Scientist: A glutamate juts from a short loop at this site on mouse heat shock protein beta-6. The target is its sHSP domain: RAPSVALPTAQVSTDSGYFSVLLDVKHFLPEEISVKVVDDHVEVHARHEERPDEHGFIAREFHRRYRLPPGVDPAAVTSALSPEGVLSIQATPASAQAQLPSPPAAK

The starting nanobody is: QWQLVESGGGLVQAGGSLRLSCTASGFSISGFLMGWYRQTAGNEREWVAFIDRGGNTIYADSVKGRFTISRDNAKNTVYLQMNSLKPEDTAVYYCAAYRLLPSGAPISFDGYWGQGTPVTVSS

The predicted pose of the binder on its target:
């Protein structure tokens, strides 16, 4: 990523009563990320303490609030984080969640 | 029974194209964040592209404008169209599916991976 002060790359969609955000949060561990629904917003906070990098030391923090479109149920907000650092936040109808088998073992 | 199977990899000359497919069996991809990551020999894996349930996509900077991810929930399949391939795109490409969890749940990793499909781009 370019300058360390730049916001994470994001893609936002609000079409057809659907809310969707994809964020590149590669610099943060899962325990360093918080996704909360407050009123009609989704709040994303991420923070890590100072740690070494190739040029010295760096600490990072960002806070982002996304307005939920009218008609989106705040209780329907879901999220997923890939190990590679892609955070997905979606608000979809309750029927959007699939029935899931036991996951295969991680490799 | 529950698996992701990648296909479409192979050897291609620089500037060429490949289309990777990833078909799920035993579960539906419709409720998952789907994506592709790649791993080169001796290196950390890196994400390439992700697509959510509604079709919203995100791409790594190194592939923007060249790669396109898409999904066909009726065929339970995710695709990666790779155009203008470069030798640095050489890697094993893995399809992944990540479960969506309710807000307020602890952020965690919860997903499935395939066995991978090797792609070699010759100069």
């Amino acid at each position: 990523r370019a300058p360390s002060v730049a916001l994470p790359t994001a893609q936002v969609s609000t079409d057809s009563g659907y809310f969707s955000v994809l964020l590149d949060v590669k610099h943060f561990l899962p325990e360093e990320i918080s996704v909360k629904v407050v009123d009609d917003h989704v709040e994303v906070h991420a923070r890590h303490e100072e740690r070494p990098d190739e040029h010295g030391f760096i600490a990072r923090e960002f806070h982002r609030r996304y307005r939920l479109p009218p008609g989106v149920d705040p209780a329907a907000v879901t999220s997923a984080l890939s190990p590679e650092g892609v955070l997905s936040i979606q608000a979809t109808p309750a029927s959007a969640q699939a029935q899931l088998p036991s996951p295969p073992a991680a490799k | 029974q529950w698996q992701l199977v990648e296909s479409g990899g192979g050897l291609v000359q620089a500037g060429g194209s490949l289309r990777l497919s990833c078909t799920a069996s035993g579960f539906s991809i419709s409720g998952f964040l789907m994506g592709w990551y790649r791993q080169t020999a001796g290196n950390e894996r890196e994400w390439v592209a992700f697509i959510d349930r509604g079709g919203n996509t995100i791409y790594a900077d190194s592939v923007k404008g060249r790669f396109t991810i898409s999904r066909d929930n009726a065929k339970n399949t995710v695709y990666l169209q790779m155009n203008s391939l470069k030798p640095e795109d050489t890697a094993v490409y893995y399809c992944a599916a990540y479960r969506l969890l309710p807000s307020g749940a602890p952020i965690s990793f919860d997903g499935y991976w395939g066995q991978g499909t090797p792609v070699t781009v010759s100069s």

Numbering runs sequentially along each chain, not by an antibody scheme. How do they meet?

Colleague: That glutamate, target E84, faces the binder's framework. CDR2 lies over target S20 and L22, while CDR3 follows target V77 to P83. All structures and binding changes here are computed predictions, not observations.

Scientist: Binder L101 in CDR3 makes a backbone hydrogen bond with target S79. Does L101K improve, impair or maintain binding?

Colleague: It is predicted to maintain it, so the start remains the running best. Lysine keeps that bond, which needs no particular side chain.

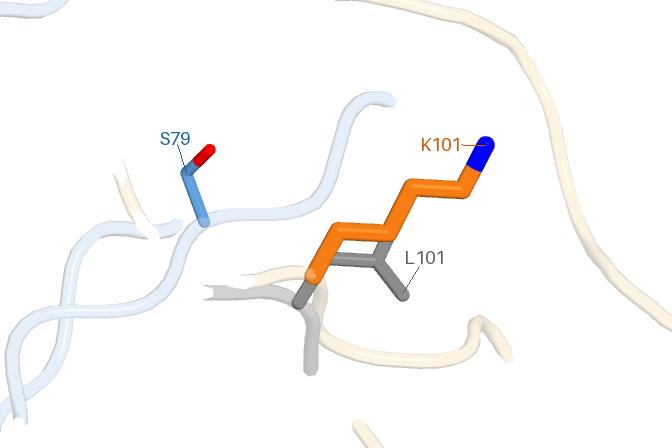
L101K beside target S79, with the old side chain gray, the new one orange and target residues blue. Only one of the repeated predictions is pictured each time, with dashes for its possible hydrogen bonds; the text follows the consensus of the predictions, so the two can differ.

Scientist: Binder L33 touches target S88, and Y112 touches target P103 and P104. Is L33F with Y112Q better, worse or a tie?

Colleague: Worse, as modelled. No reliable bound arrangement emerges, so contacts cannot say which edit is responsible.

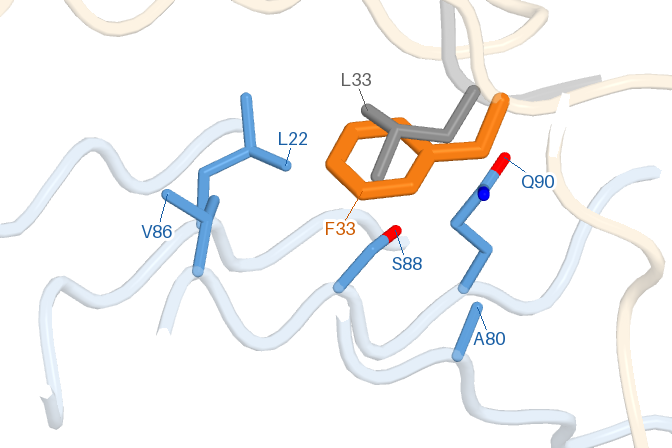
L33F near target L22, V86 and S88.

Scientist: In CDR2, D52 hydrogen-bonds to target S20 and touches L22 and Q90. Is D52S tolerated?

Colleague: Yes, with predicted affinity about unchanged, though it isn't kept. Serine retains the S20 bond, which may suffice.

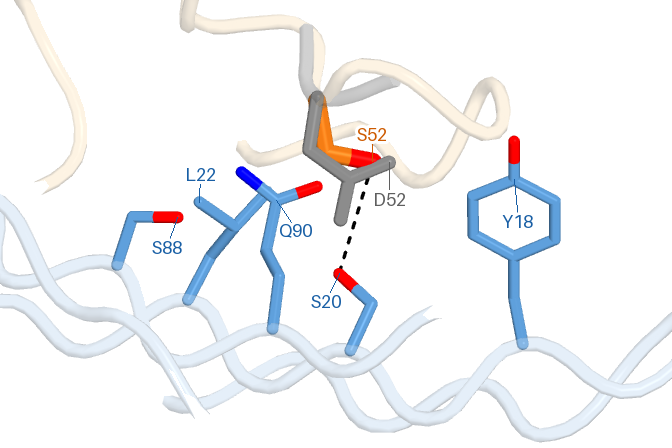
D52S near target S20, L22 and Q90.

Scientist: Would L33Y alone, at that CDR1 contact with target S88, raise or lower binding?

Colleague: Lower it sharply, the prediction says. The variant cannot be placed with confidence. An aromatic ring may be too bulky here, which would also fit the variant containing L33F.

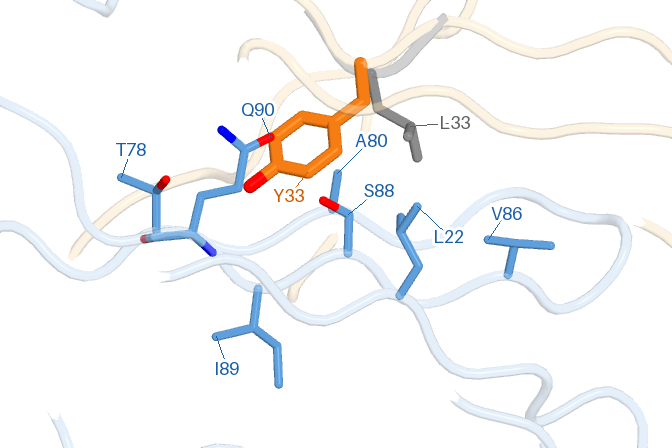
L33Y laid onto the earlier design's pose, near target A80, V86 and S88.

Scientist: In CDR3, S103 touches target V77 and pairs with its backbone. Before I order S103V, does it hurt binding?

Colleague: No, it is expected to help, and it becomes the running best. Valine keeps the backbone bond and nestles among target V35, K36, V77 and T78. Its branched, nonpolar side chain probably fills that space better.

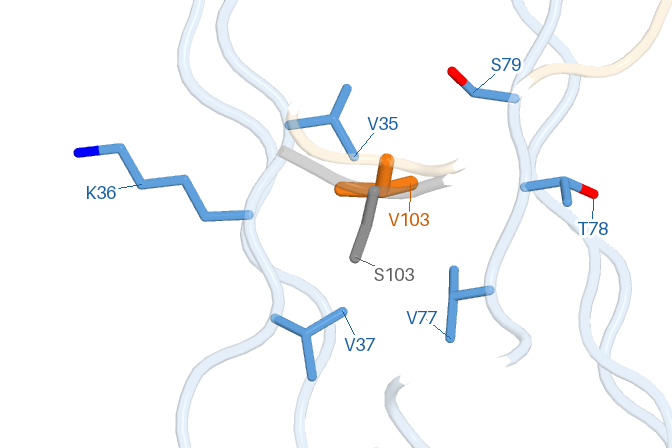
S103V near target V35, K36, V77 and T78.

Scientist: Binder T57 grazes target Q11 and L22, while F109 rests on target P30, L81, S82 and P83. Do T57L and F109T make the binder less sticky?

Colleague: No, stickier by prediction, and both carry forward. L57 stays peripheral, and T109 keeps only target P30 in this comparison. Small gains appear elsewhere, such as binder L100 against target Q90, but the contacts don't clearly explain the improvement.

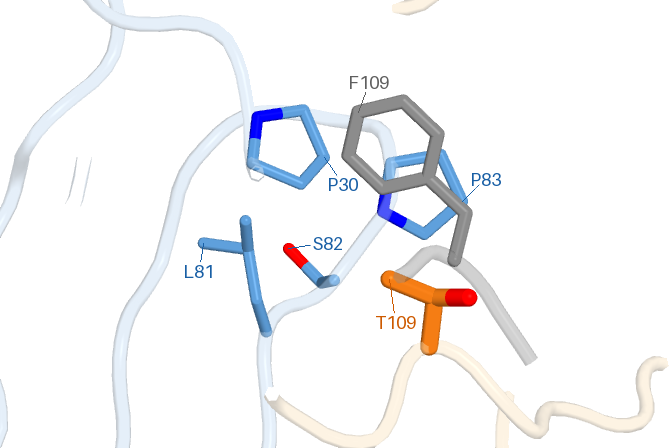
F109T near target P30, L81, S82 and P83.

Scientist: In CDR2, R53 touches target T92 and bonds to the backbone of A96. What is your estimate for R53N?

Colleague: A large predicted improvement, giving a new running best. N53 hydrogen-bonds to target Q90 and, through its backbone, to Y18. Binder Y37 also gains a bond to target E84, and binder N56 one to the target S20 backbone. The shorter, neutral side chain may let CDR2 settle closer.

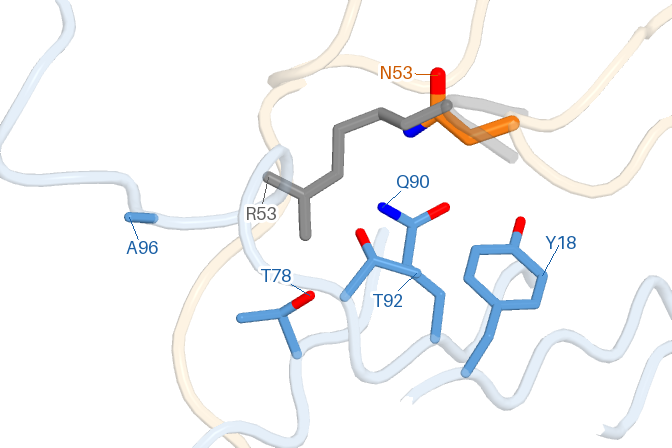
R53N near target Y18, Q90, T92 and A96.

Scientist: Binder I58 lies against target L22 and D24. How would you tag I58N?

Colleague: Worse, as computed. Asparagine only brushes target L22 and V86, and CDR2 loses its backbone bonds to target Y18. A polar amide is probably a poor partner for that leucine.

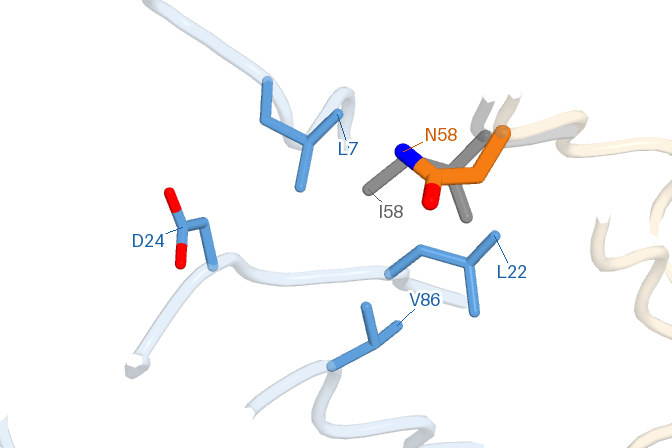
I58N near target L22, D24 and V86.

Scientist: Binder G54 bonds through its backbone to target Y18, and binder L100 covers target T78, S79, A80 and Q90. Are G54S and L100H tolerated together?

Colleague: Yes, modelled affinity holds, and the running best stands. S54 bonds to target S20, and H100 to target T78 and S88. Those gains may be offset by binder N53 letting go of target Y18 and Q90.

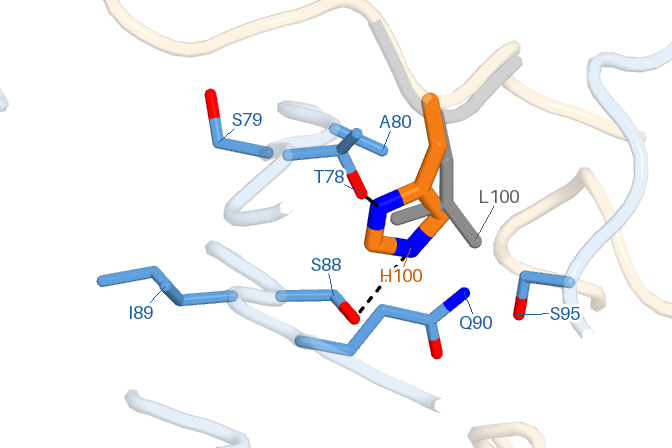
L100H near target T78, A80, S88 and Q90.

Scientist: Binder G31 skims the target's L100, and I107 sits against target I33 and L81. Which way would G31V with I107D move binding?

Colleague: Down, by prediction. V31 now presses on target L100, but D107 finds no lasting partner. A charge probably suits that hydrophobic patch poorly, though the edits aren't separated.

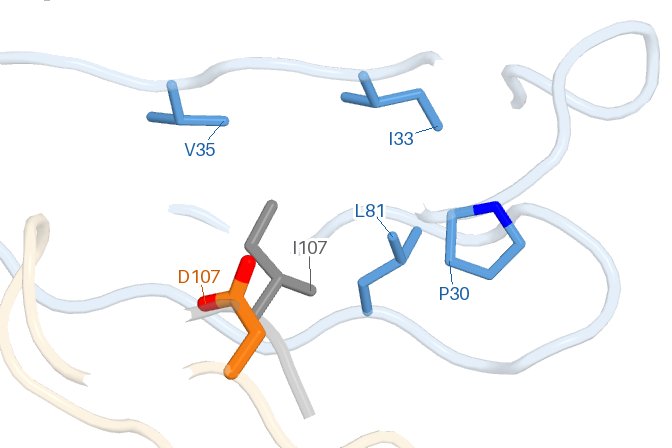
I107D near target P30, I33, V35 and L81.

Scientist: G111 in CDR3 has no consistent target contact. Would G111Y hurt?

Colleague: Yes, predicted binding suffers badly. Tyrosine reaches target P83, but binder N53 loses target Q90 and binder V103 loses target K36. The loop may need glycine's flexibility or small size, since the contacts alone don't explain so large a drop.

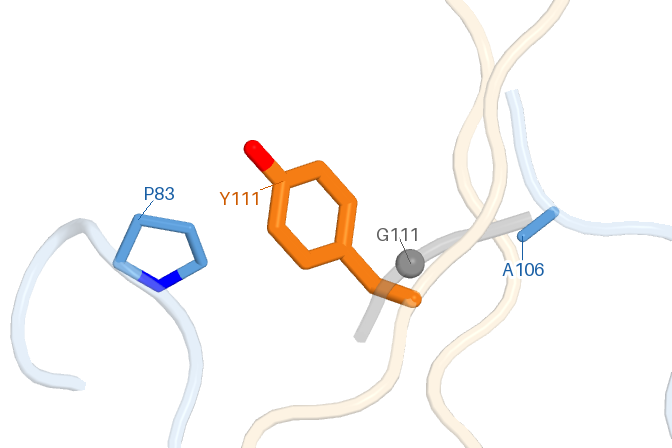
G111Y near target P83 and A106.

Scientist: Binder F27 lightly contacts target L100 and P101, and D52 now just grazes target S20, V21, L22 and S88. Is the binder less sticky with F27Y and D52L?

Colleague: Yes, less sticky as modelled. Y27 meets target P101, and L52 meets target S20, L22 and S88, but CDR2's backbone bonds to target Y18 disappear. Leucine may displace the loop where the smaller serine was tolerated, although F27Y could contribute.

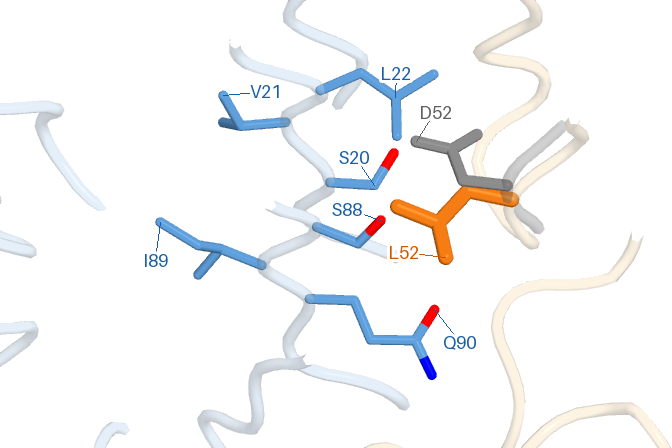
D52L near target S20, L22 and S88.

Scientist: Binder Y98 touches target S82 and P83. V103 contacts target V35 through V37, V77 and T78, and bonds to V77's backbone. Your estimate for Y98F with V103P?

Colleague: They are expected to impair binding. F98 keeps its contacts, while the proline retains only target V37 and V77 and loses the backbone bond. Proline has no amide hydrogen to donate, making it the likelier cause, though it isn't tested alone.

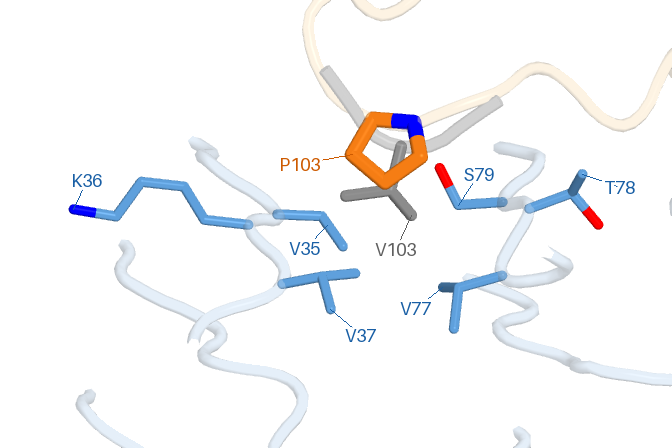
V103P near target V35, V37, V77 and T78.

Scientist: S30 in CDR1 hardly reaches target Q90. Is S30Y better, worse or a tie?

Colleague: A predicted tie, so it isn't kept. Tyrosine touches target T92 and A96, but this peripheral packing apparently adds little.

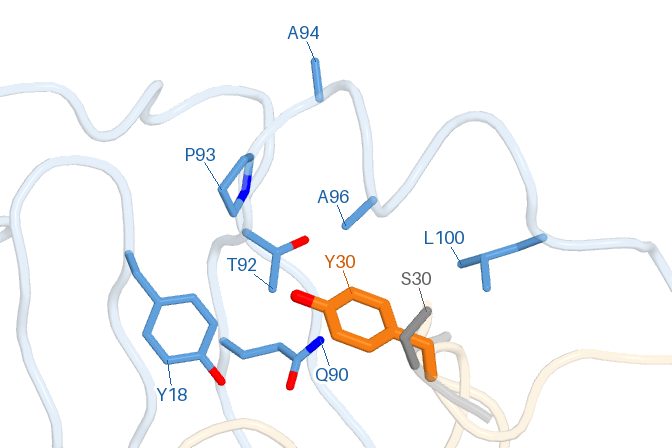
S30Y near target Q90, T92 and A96.

Scientist: Binder F50 rests on target S82 and V86, and I107 on target I33 and L81. Can F50V and I107T go in without losing affinity?

Colleague: No, the computed loss is large. V50 touches target L22 and V86, T107 disengages, and hydrogen bonds to target E84 and Q90 vanish. Both polar replacements at 107 abandon the hydrophobic patch, which may matter, but each comes with another edit.

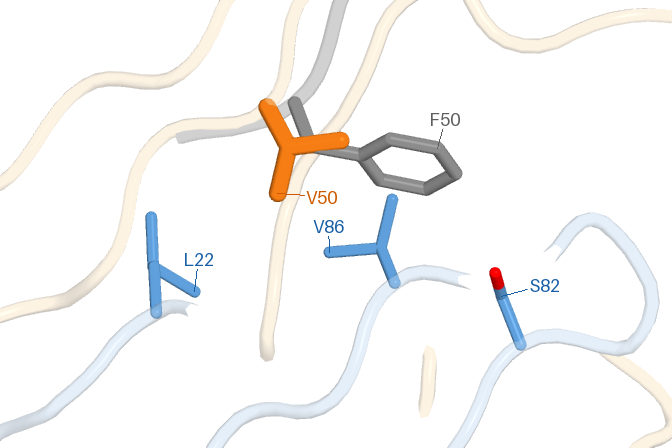
F50V near target L22, S82 and V86.

Scientist: Binder G26 brushes target P101, and binder L100 spans target T78 through A80 and Q90. Would G26I with L100Q raise or lower binding?

Colleague: Neither, by prediction, so the running best stays. I26 remains marginal. Q100 keeps most of the packing and bonds to target T78, S88 and the S79 backbone, perhaps compensating as binder N53 loses target Q90.

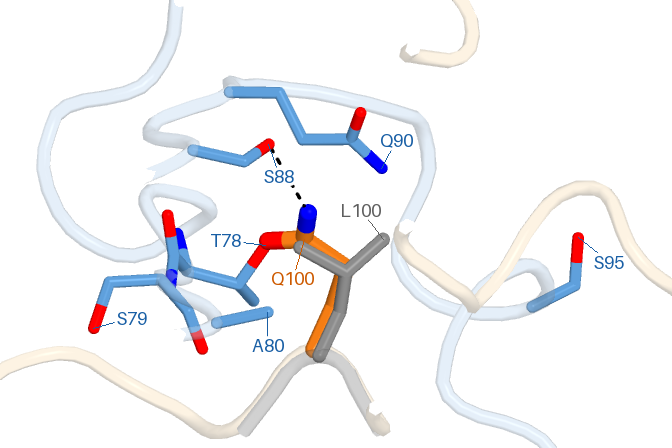
L100Q near target T78, S79, S88 and Q90.

Scientist: Before I order L100K, replacing that same leucine over target T78 through A80 and Q90, does it hurt?

Colleague: Yes, predicted binding falls steeply. Lysine bonds to target S88 and Q90, while binder N53 loses target Y18 and Q90. The histidine variant loses those too and ties, so the likelier cost is partly burying a positive charge.

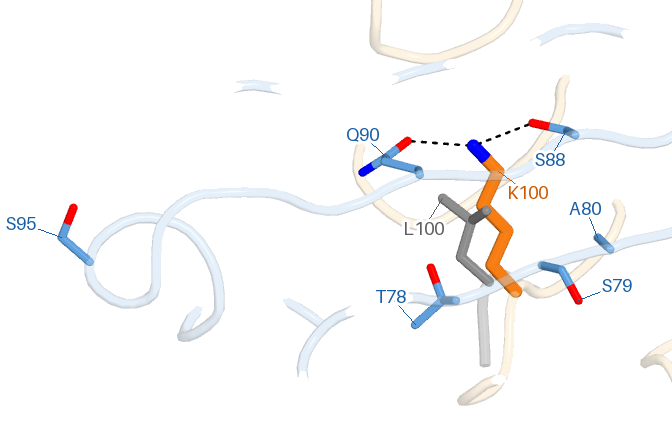
L100K near target S79, A80, S88 and Q90.

Scientist: Which design is best overall?

Colleague: The one carrying S103V, T57L, F109T and R53N, predicted to bind far better than the start: QWQLVESGGGLVQAGGSLRLSCTASGFSISGFLMGWYRQTAGNEREWVAFIDNGGNLIYADSVKGRFTISRDNAKNTVYLQMNSLKPEDTAVYYCAAYRLLPVGAPISTDGYWGQGTPVTVSS

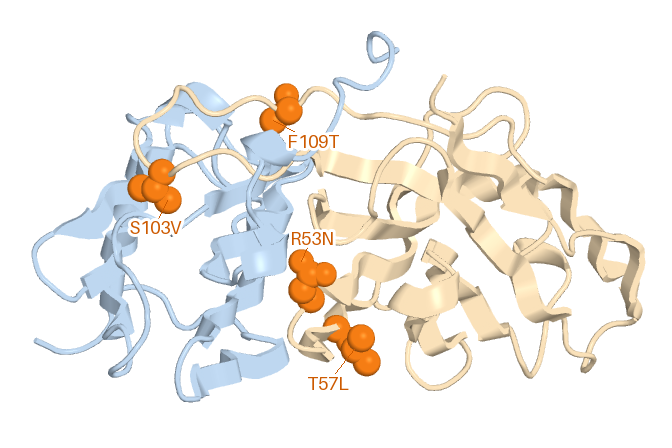
The final complex, with the target pale blue, the binder pale orange and side chains that differ from the start as orange spheres.

Scientist: What does this target want from a binder?

Colleague: The predictions favor a CDR3 whose backbone pairs with target S79 and V77 through positions 101 and 103. Valine suits 103, and a hydrophobic residue at 107 seems to suit target I33 and L81. Position 100 accepts leucine and, in paired edits, histidine or glutamine. Position 109 needs no ring, as threonine reaches target P30 and L81 through P83 in the final model.

In CDR2, they favor asparagine at 53, facing target Y18 and Q90, and nonpolar isoleucine at 58 against target L22. Binder Y37, W47 and F50 cover the region around target E84 and V86.

They argue against aromatics at binder 33, tyrosine for glycine at 111, lysine at 100 and asparagine at 58. With less certainty, because those edits come in pairs, they also disfavor valine at 50, leucine at 52, proline at 103 and polar residues at 107.